A helical surface covered in leucine and phenylalanine offers a binder few polar groups to steer by. The binder has to recognize it mostly by shape, while accommodating the lysine and arginine side chains scattered among the nonpolar ones. Such is the site considered here, on a YbgC/YbaW family acyl-CoA thioester hydrolase from Flavobacterium.

Target sequence: MHLFVYKCWLLLRSIFRPRLTDFSAIVTHTYWVTPFDLDEYFHMNNARYLNYMELGRFDLVIRSGFFRYAFKHKIMAPVVNTTIVYRRSLQLFQKFTVSNQLVYWDEHKLFVESVITRKGKLYCVALKELRMVQKGKATPLDTVMQGMGISLPELPFSSELIQDKQALIKQLLRHAEQKFEGRND

Starting minibinder, 92 residues: GPDVSGFTQEDALMVVEEFIKWFYEYIPQSPRIEAKAQALLAKYKAKVAATDDSDPEGLYRTALEYVNDLFALAFEGEIEAAEAEARAGHHH

The two are predicted to dock like this:
Amino acid sequence: MHLFVYKCWLLLRSIFRPRLTDFSAIVTHTYWVTPFDLDEYFHMNNARYLNYMELGRFDLVIRSGFFRYAFKHKIMAPVVNTTIVYRRSLQLFQKFTVSNQLVYWDEHKLFVESVITRKGKLYCVALKELRMVQKGKATPLDTVMQGMGISLPELPFSSELIQDKQALIKQLLRHAEQKFEGRND
Amino acid sequence: GPDVSGFTQEDALMVVEEFIKWFYEYIPQSPRIEAKAQALLAKYKAKVAATDDSDPEGLYRTALEYVNDLFALAFEGEIEAAEAEARAGHHH
Repeated sequence: MHLFVYKCWLLLRSIFRPRLTDFSAIVTHTYWVTPFDLDEYFHMNNARYLNYMELGRFDLVIRSGFFRYAFKHKIMAPVVNTTIVYRRSLQLFQKFTVSNQLVYWDEHKLFVESVITRKGKLYCVALKELRMVQKGKATPLDTVMQGMGISLPELPFSSELIQDKQALIKQLLRHAEQKFEGRND
Repeated sequence: GPDVSGFTQEDALMVVEEFIKWFYEYIPQSPRIEAKAQALLAKYKAKVAATDDSDPEGLYRTALEYVNDLFALAFEGEIEAAEAEARAGHHH
């Protein structure tokens, strides 16, 4: 219930706010851990970290103007992979901050970093890759940005960091495929 | 303060169509709740279609009415799910 209300409120609020013009900006939101967020150990459920990060990423997508453009042109931006690290556990009624930032882009893909902090300490960090799909076909990010009249700046993550993440994902997929789909040759 | 003069029919339609998707994602469903959600969607799509961009205040008011009705239905869905759980002897 509360996540549904937050998501609706973000879209409604964005209609009356000026668009983001600095696409390297950090978008930040503050929440409290509710009883609906807890696991059996009375800590925030691991999936809830992702849910709160998605709200901030969603606000970024809305405030950039991308959400309206994508709705009009039937463009989707699925998350195709996520790396997440859980460093500290949030407890009931603790206040926390979710921050989202565009950290890398090229002609095909976009990366968003999501960070959860409390009292200046890191609790959770995720790195998400997004790809553009239009009418069931992969669409270059450059094409979408041109259609919106937007130029993305140089963003803070190096291509080397992105390559390391992609290499790990490739090894994971290869191992899983060999286990369940591949043959011993 | 909010400036509704920029609120368009496309904005209202976006609210109507996107919020129902999130309703299905987050709110407990039953055949009764789903039927009511479908009826709300149809009702408010029609109301938005009947109001053009020359009346941004009417479009915004229609969007808010939809949100109010959808949130009331969301609360009803949560209550229905809780009552069904209690009847099933949740405390075996």

Every structure and every effect on binding described here is computed by a prediction model, and none is measured.

The binder lays its first and third helices against the target's N-terminal stretch, from Met1 to Phe16. Its first helix also reaches target Phe58, Phe67, Arg68 and Phe71. Each mutant is built on the running best, initially the starting design, and is compared with it.

Tyr66Leu, in the binder's third helix, gives a large predicted gain. Neither side chain has a steady contact with the target. Elsewhere, binder Phe7 picks up target Phe16, and binder Glu25 loses its salt bridge to target Lys7. These shifts do not readily explain the gain, though leucine may suit the binder's own packing better. This mutant becomes the running best.

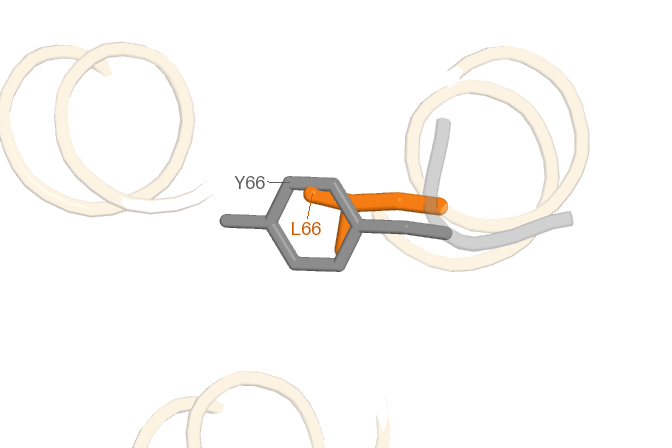
Tyr66Leu is shown with the old side chain gray and the new one orange; target residues, blue in close-ups, are too distant to appear here. Each close-up shows one of several predicted models, with close polar atoms joined by dashes; a bond that most other predictions lack is treated as absent in the text.

Phe7Leu, in the binder's N-terminal loop, is predicted to be tolerated, with no real change. Both side chains rest against target Phe16, which suggests that this contact does not require an aromatic ring. The running best keeps Phe7.

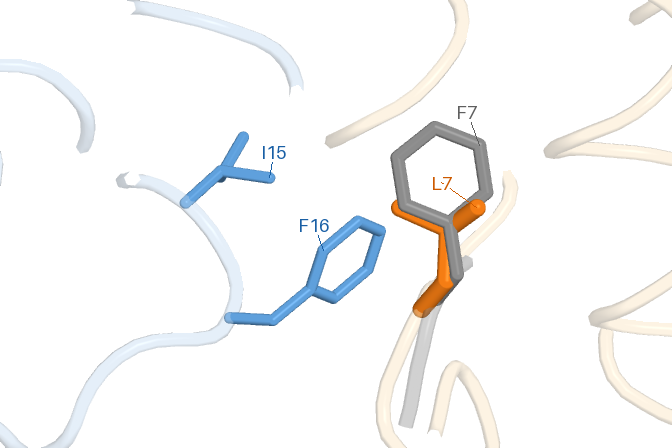
Phe7Leu is shown beside target Ile15 and Phe16.

Leu70Ala, in the third helix, brings a predicted loss. Leucine lies against target Phe4, which the methyl group of alanine hardly reaches. Reduced nonpolar packing is a plausible cause, evidently not offset by binder Val15 meeting target Leu12 or binder Glu78 hydrogen bonding to the backbone of target Met1. The binder keeps Leu70.

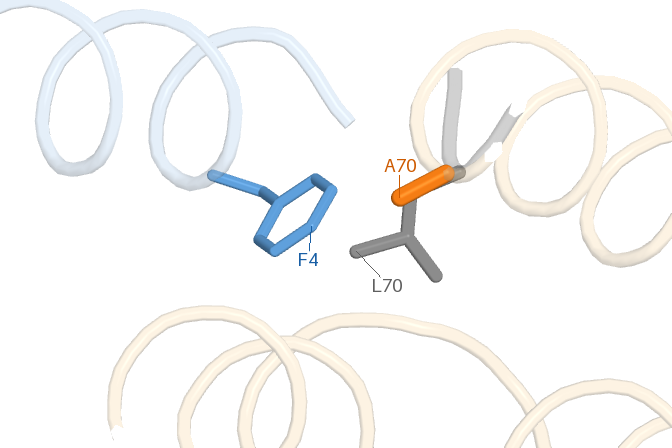
Leu70Ala is shown with target Phe4.

Phe23Val, in the first helix, is predicted to be severely damaging. The original ring contacts target Phe4, whereas the mutant cannot be placed on the target with confidence, so its contacts are unknown. Valine is shorter and less favorable in a helix, and either property could matter. The change is dropped.

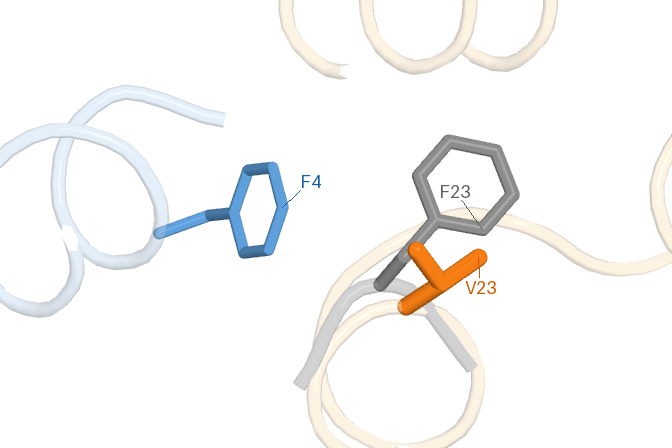
Phe23Val is drawn next to target Phe4.

Trp22Ile, also in the first helix, produces a large predicted gain. Tryptophan spreads across target Phe4, Lys7, Cys8, Leu11 and Phe67; isoleucine keeps Phe4 and Lys7 and adds target Phe58. Binder Glu18 now reaches target Leu11 and Phe58, and binder Leu13 reaches target Phe71, while binder Ile27 and Leu70 ease away from target Met1 and Phe4, respectively. Removing the bulky indole may let the first helix settle more closely. This mutant is the new running best.

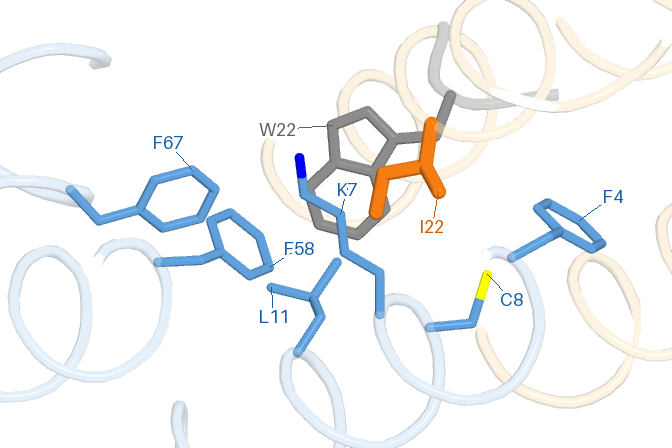
Trp22Ile appears among target Phe4, Lys7, Cys8, Leu11, Phe58 and Phe67.

Met14Phe, in the first helix, causes a large predicted loss. Methionine fits among target Ile15, Phe67, Arg68 and Phe71. Phenylalanine retains all but Arg68, and binder Glu18 loses target Phe67. A flexible chain probably follows this uneven surface better than a rigid ring does. The binder keeps Met14.

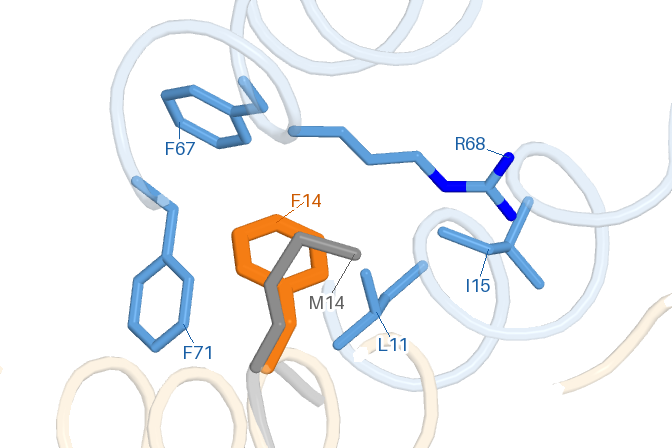
Met14Phe is shown with target Leu11, Ile15, Phe67, Arg68 and Phe71.

Phe75Asp, in the third helix, is predicted to be neutral. The ring only grazes target Met1, and aspartate has no lasting target contact; binder Leu64 also lets go of target Leu12. The position seems peripheral enough to accept a charge. The running best is unchanged.

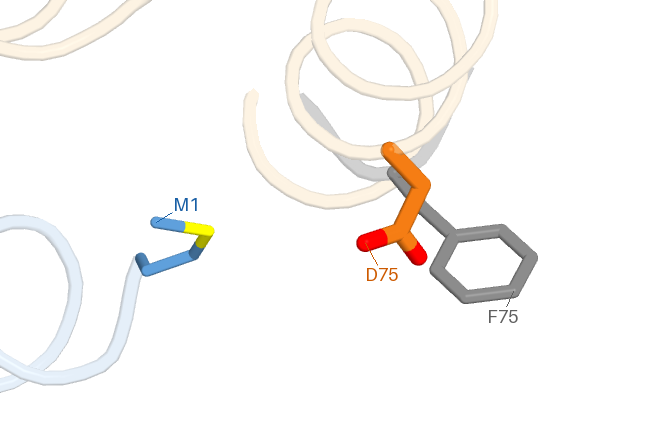
Phe75Asp is drawn near target Met1.

Ala74Val, one residue earlier, is predicted to be damaging. Both residues touch target Met1 and Phe4, but the surroundings shift. Binder Ile27 loses target Phe4, and binder Val67 and Phe71 lose target Cys8, although binder Leu70 and Ile22 pick up those respective partners. The branched side chain may act as a wedge where only a methyl group fits comfortably. Alanine stays.

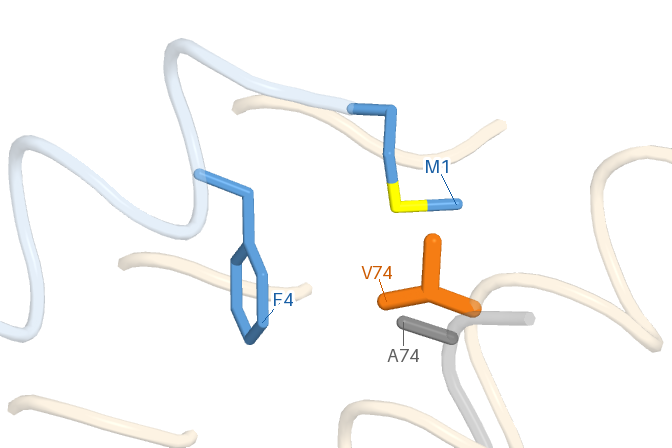
Ala74Val is shown against target Met1 and Phe4.

Glu18Asp and Phe19Ile in the first helix, with Glu78Leu in the third, give a large predicted loss. Binder Asp18 keeps target Phe67 but loses Leu11 and Phe58, and binder Ile19 keeps target Cys8 but loses Leu11 and Leu12. Binder Leu78 sits more firmly against target Met1, while binder Phe71 leaves target Phe4 and Cys8. Shorter reach at the center of the interface is a reasonable explanation, but no single change can be blamed. None is kept.

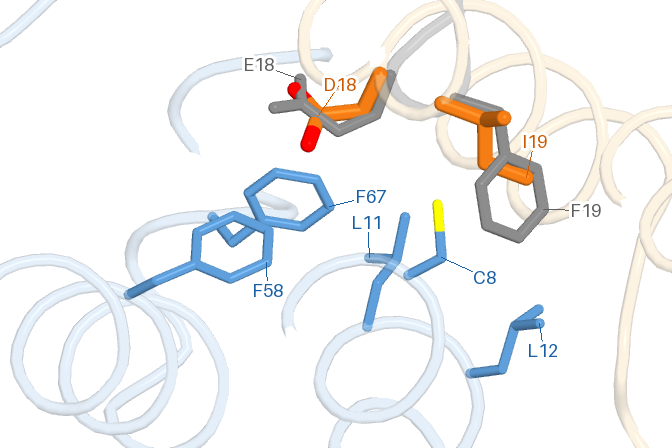
Glu18Asp and Phe19Ile are shown with target Cys8, Leu11, Leu12, Phe58 and Phe67.

Asp11Phe and Tyr26His in the first helix, with Phe71Val in the third, are predicted to be strongly damaging. Binder Phe11 trades the salt bridge to target Arg68 for nonpolar contact with that residue and target Ile15. Binder His26 retains target Leu3, Phe4 and Lys7, adding a hydrogen bond to the lysine. Binder Val71 merely brushes target Met1 and Phe4, where the ring covers Phe4, Val5 and Cys8. The missing charge pair and the missing ring are both suspects, and the mutant is set aside.

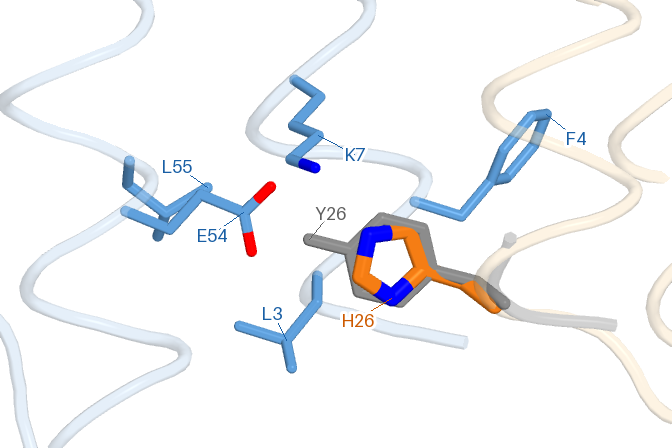
Tyr26His is drawn with target Leu3, Phe4, Lys7, Glu54 and Leu55.

Combining Met14Trp in the first helix with Phe75Val and Glu78Phe in the third leads to a large predicted loss. Binder Val75 still only skims target Met1, while Phe78 makes fuller contact with it. The tryptophan adds target Leu11 and Ile62 but loses Arg68, and binder Glu18 parts from target Phe67. The same losses accompany Met14Phe, which hints that a ring fits poorly here, though the other changes may contribute. The running best stands.

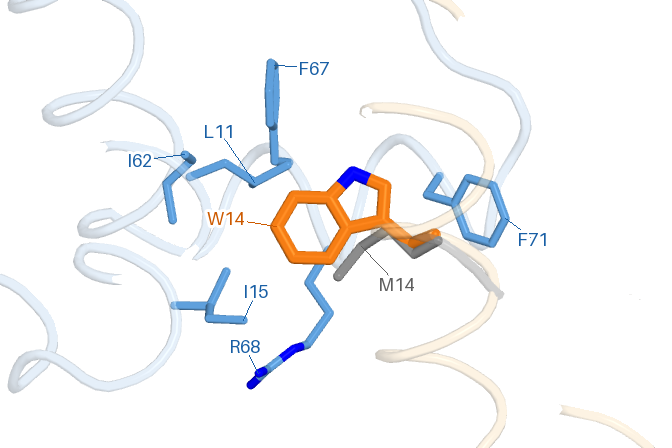
Met14Trp appears among target Leu11, Ile15, Ile62, Phe67, Arg68 and Phe71.

Asp3Ile and Phe7Met in the N-terminal loop, with Phe19Tyr in the first helix, are predicted to be highly damaging. Both loop positions meet target Phe16 much as before, although binder Val4 loses it. Binder Tyr19 keeps target Cys8 and Leu11, loses Leu12, and hydrogen bonds to the Cys8 backbone. That bond may not repay the cost of taking a hydroxyl out of water, but the change is not tested alone. All three are discarded.

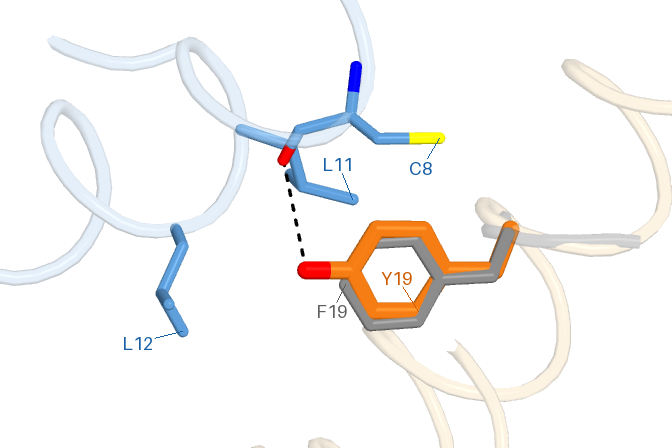
Phe19Tyr is shown beside target Cys8, Leu11 and Leu12.

With Pro2Ile and Asp3Leu in the loop and Leu70Val in the third helix, the result is a large predicted loss. Binder Pro2 leans on target Phe16 and binder Asp3 just reaches it, but neither replacement holds a target contact. Binder Val70 gains contact with target Phe4, so touching that ring is not sufficient. Meanwhile binder Glu18 loses target Leu11 and Phe58, and binder Ile22 loses Phe58 too. Together the changes may unseat both the loop and the first helix, and they are not carried forward.

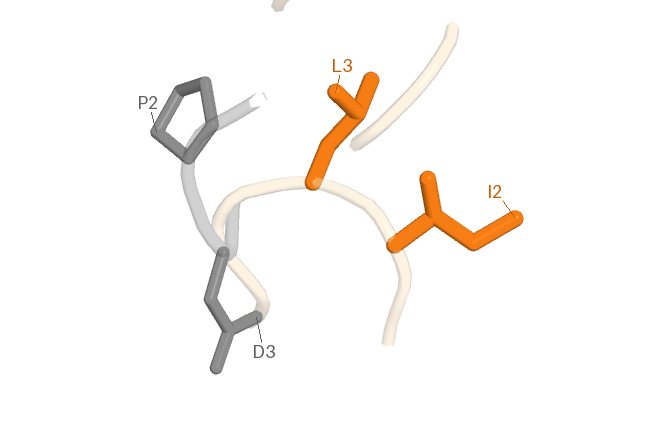
Pro2Ile and Asp3Leu are shown with the old binder laid onto the new pose and no target residue near enough to draw.

Leu13Asp and Phe19Leu in the first helix, with Phe75Asp in the third, are predicted to be advantageous. Binder Asp13 largely withdraws from target Phe71, and Asp75 has only a glancing contact with target Met1. Binder Leu19 keeps target Cys8 and Leu11 but gives up Leu12, while binder Leu64 and Val67 lose target Leu12 and Cys8, respectively. These thinner contacts do not explain the gain. Phe75Asp alone is neutral, which points toward the other changes or the combination. Leucine at position 19 does hold target Leu11, unlike isoleucine, and has no hydroxyl to bury, unlike tyrosine. All three changes enter the running best.

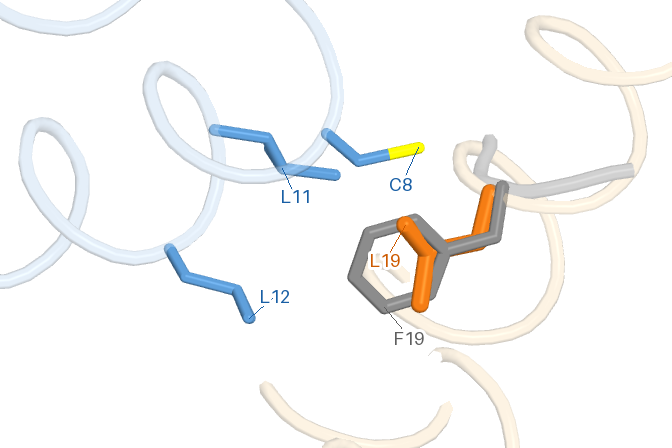
Phe19Leu is shown beside target Cys8, Leu11 and Leu12.

Glu17Tyr, in the first helix, makes no appreciable predicted difference. Glutamate and tyrosine both lie against target Phe71, so a ring apparently adds little there. The binder keeps Glu17.

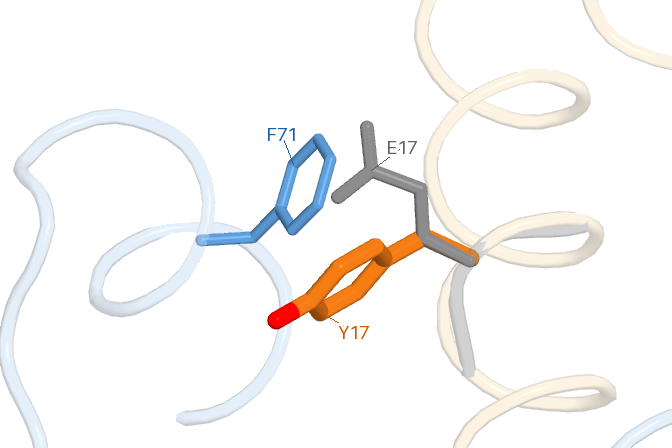
Glu17Tyr is drawn with target Phe71.

The best design overall carries Leu13Asp, Phe19Leu, Trp22Ile, Tyr66Leu and Phe75Asp, and shows a large predicted gain over the start, with a confidently modelled interface.

Final sequence: GPDVSGFTQEDADMVVEELIKIFYEYIPQSPRIEAKAQALLAKYKAKVAATDDSDPEGLYRTALELVNDLFALADEGEIEAAEAEARAGHHH

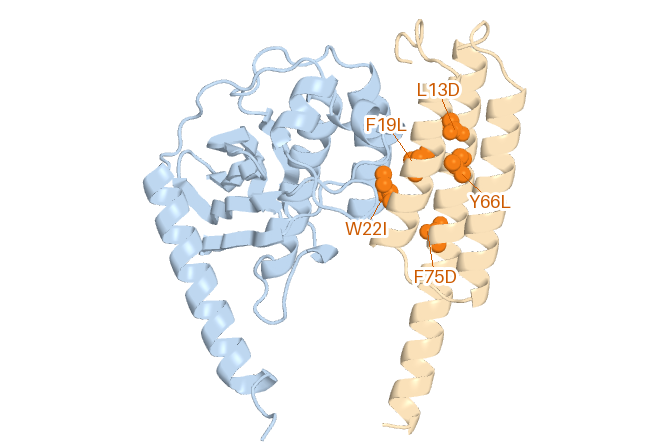
The whole final complex is shown with the target pale blue, the binder pale orange and the side chains that differ from the start as orange spheres.

Against this target, the predictions favor nonpolar side chains of carefully matched size. Target Phe4 is surrounded by binder Ile22, Phe23, Tyr26, Ile27, Phe71 and Ala74. Single changes support isoleucine over tryptophan at binder position 22, phenylalanine over valine at 23, and alanine over valine at 74. Leucine is preferred to alanine at 70, and to tyrosine at 66, away from direct contact.

Further along the site, the predictions favor a flexible methionine at binder position 14, against target Phe67, Arg68 and Phe71. Support for binder Leu19, the long Glu18, the Phe71 ring, Pro2 and the salt bridge from Asp11 to target Arg68 is less direct, because it comes from combined changes. Binder positions 7, 17 and 75 tolerate the substitutions tried, and the best design has aspartate at the margins, at 13 and 75. What the predictions disfavor is a rigid ring at binder position 14, added bulk at 74, and cutting back the side chains at 23 and 70.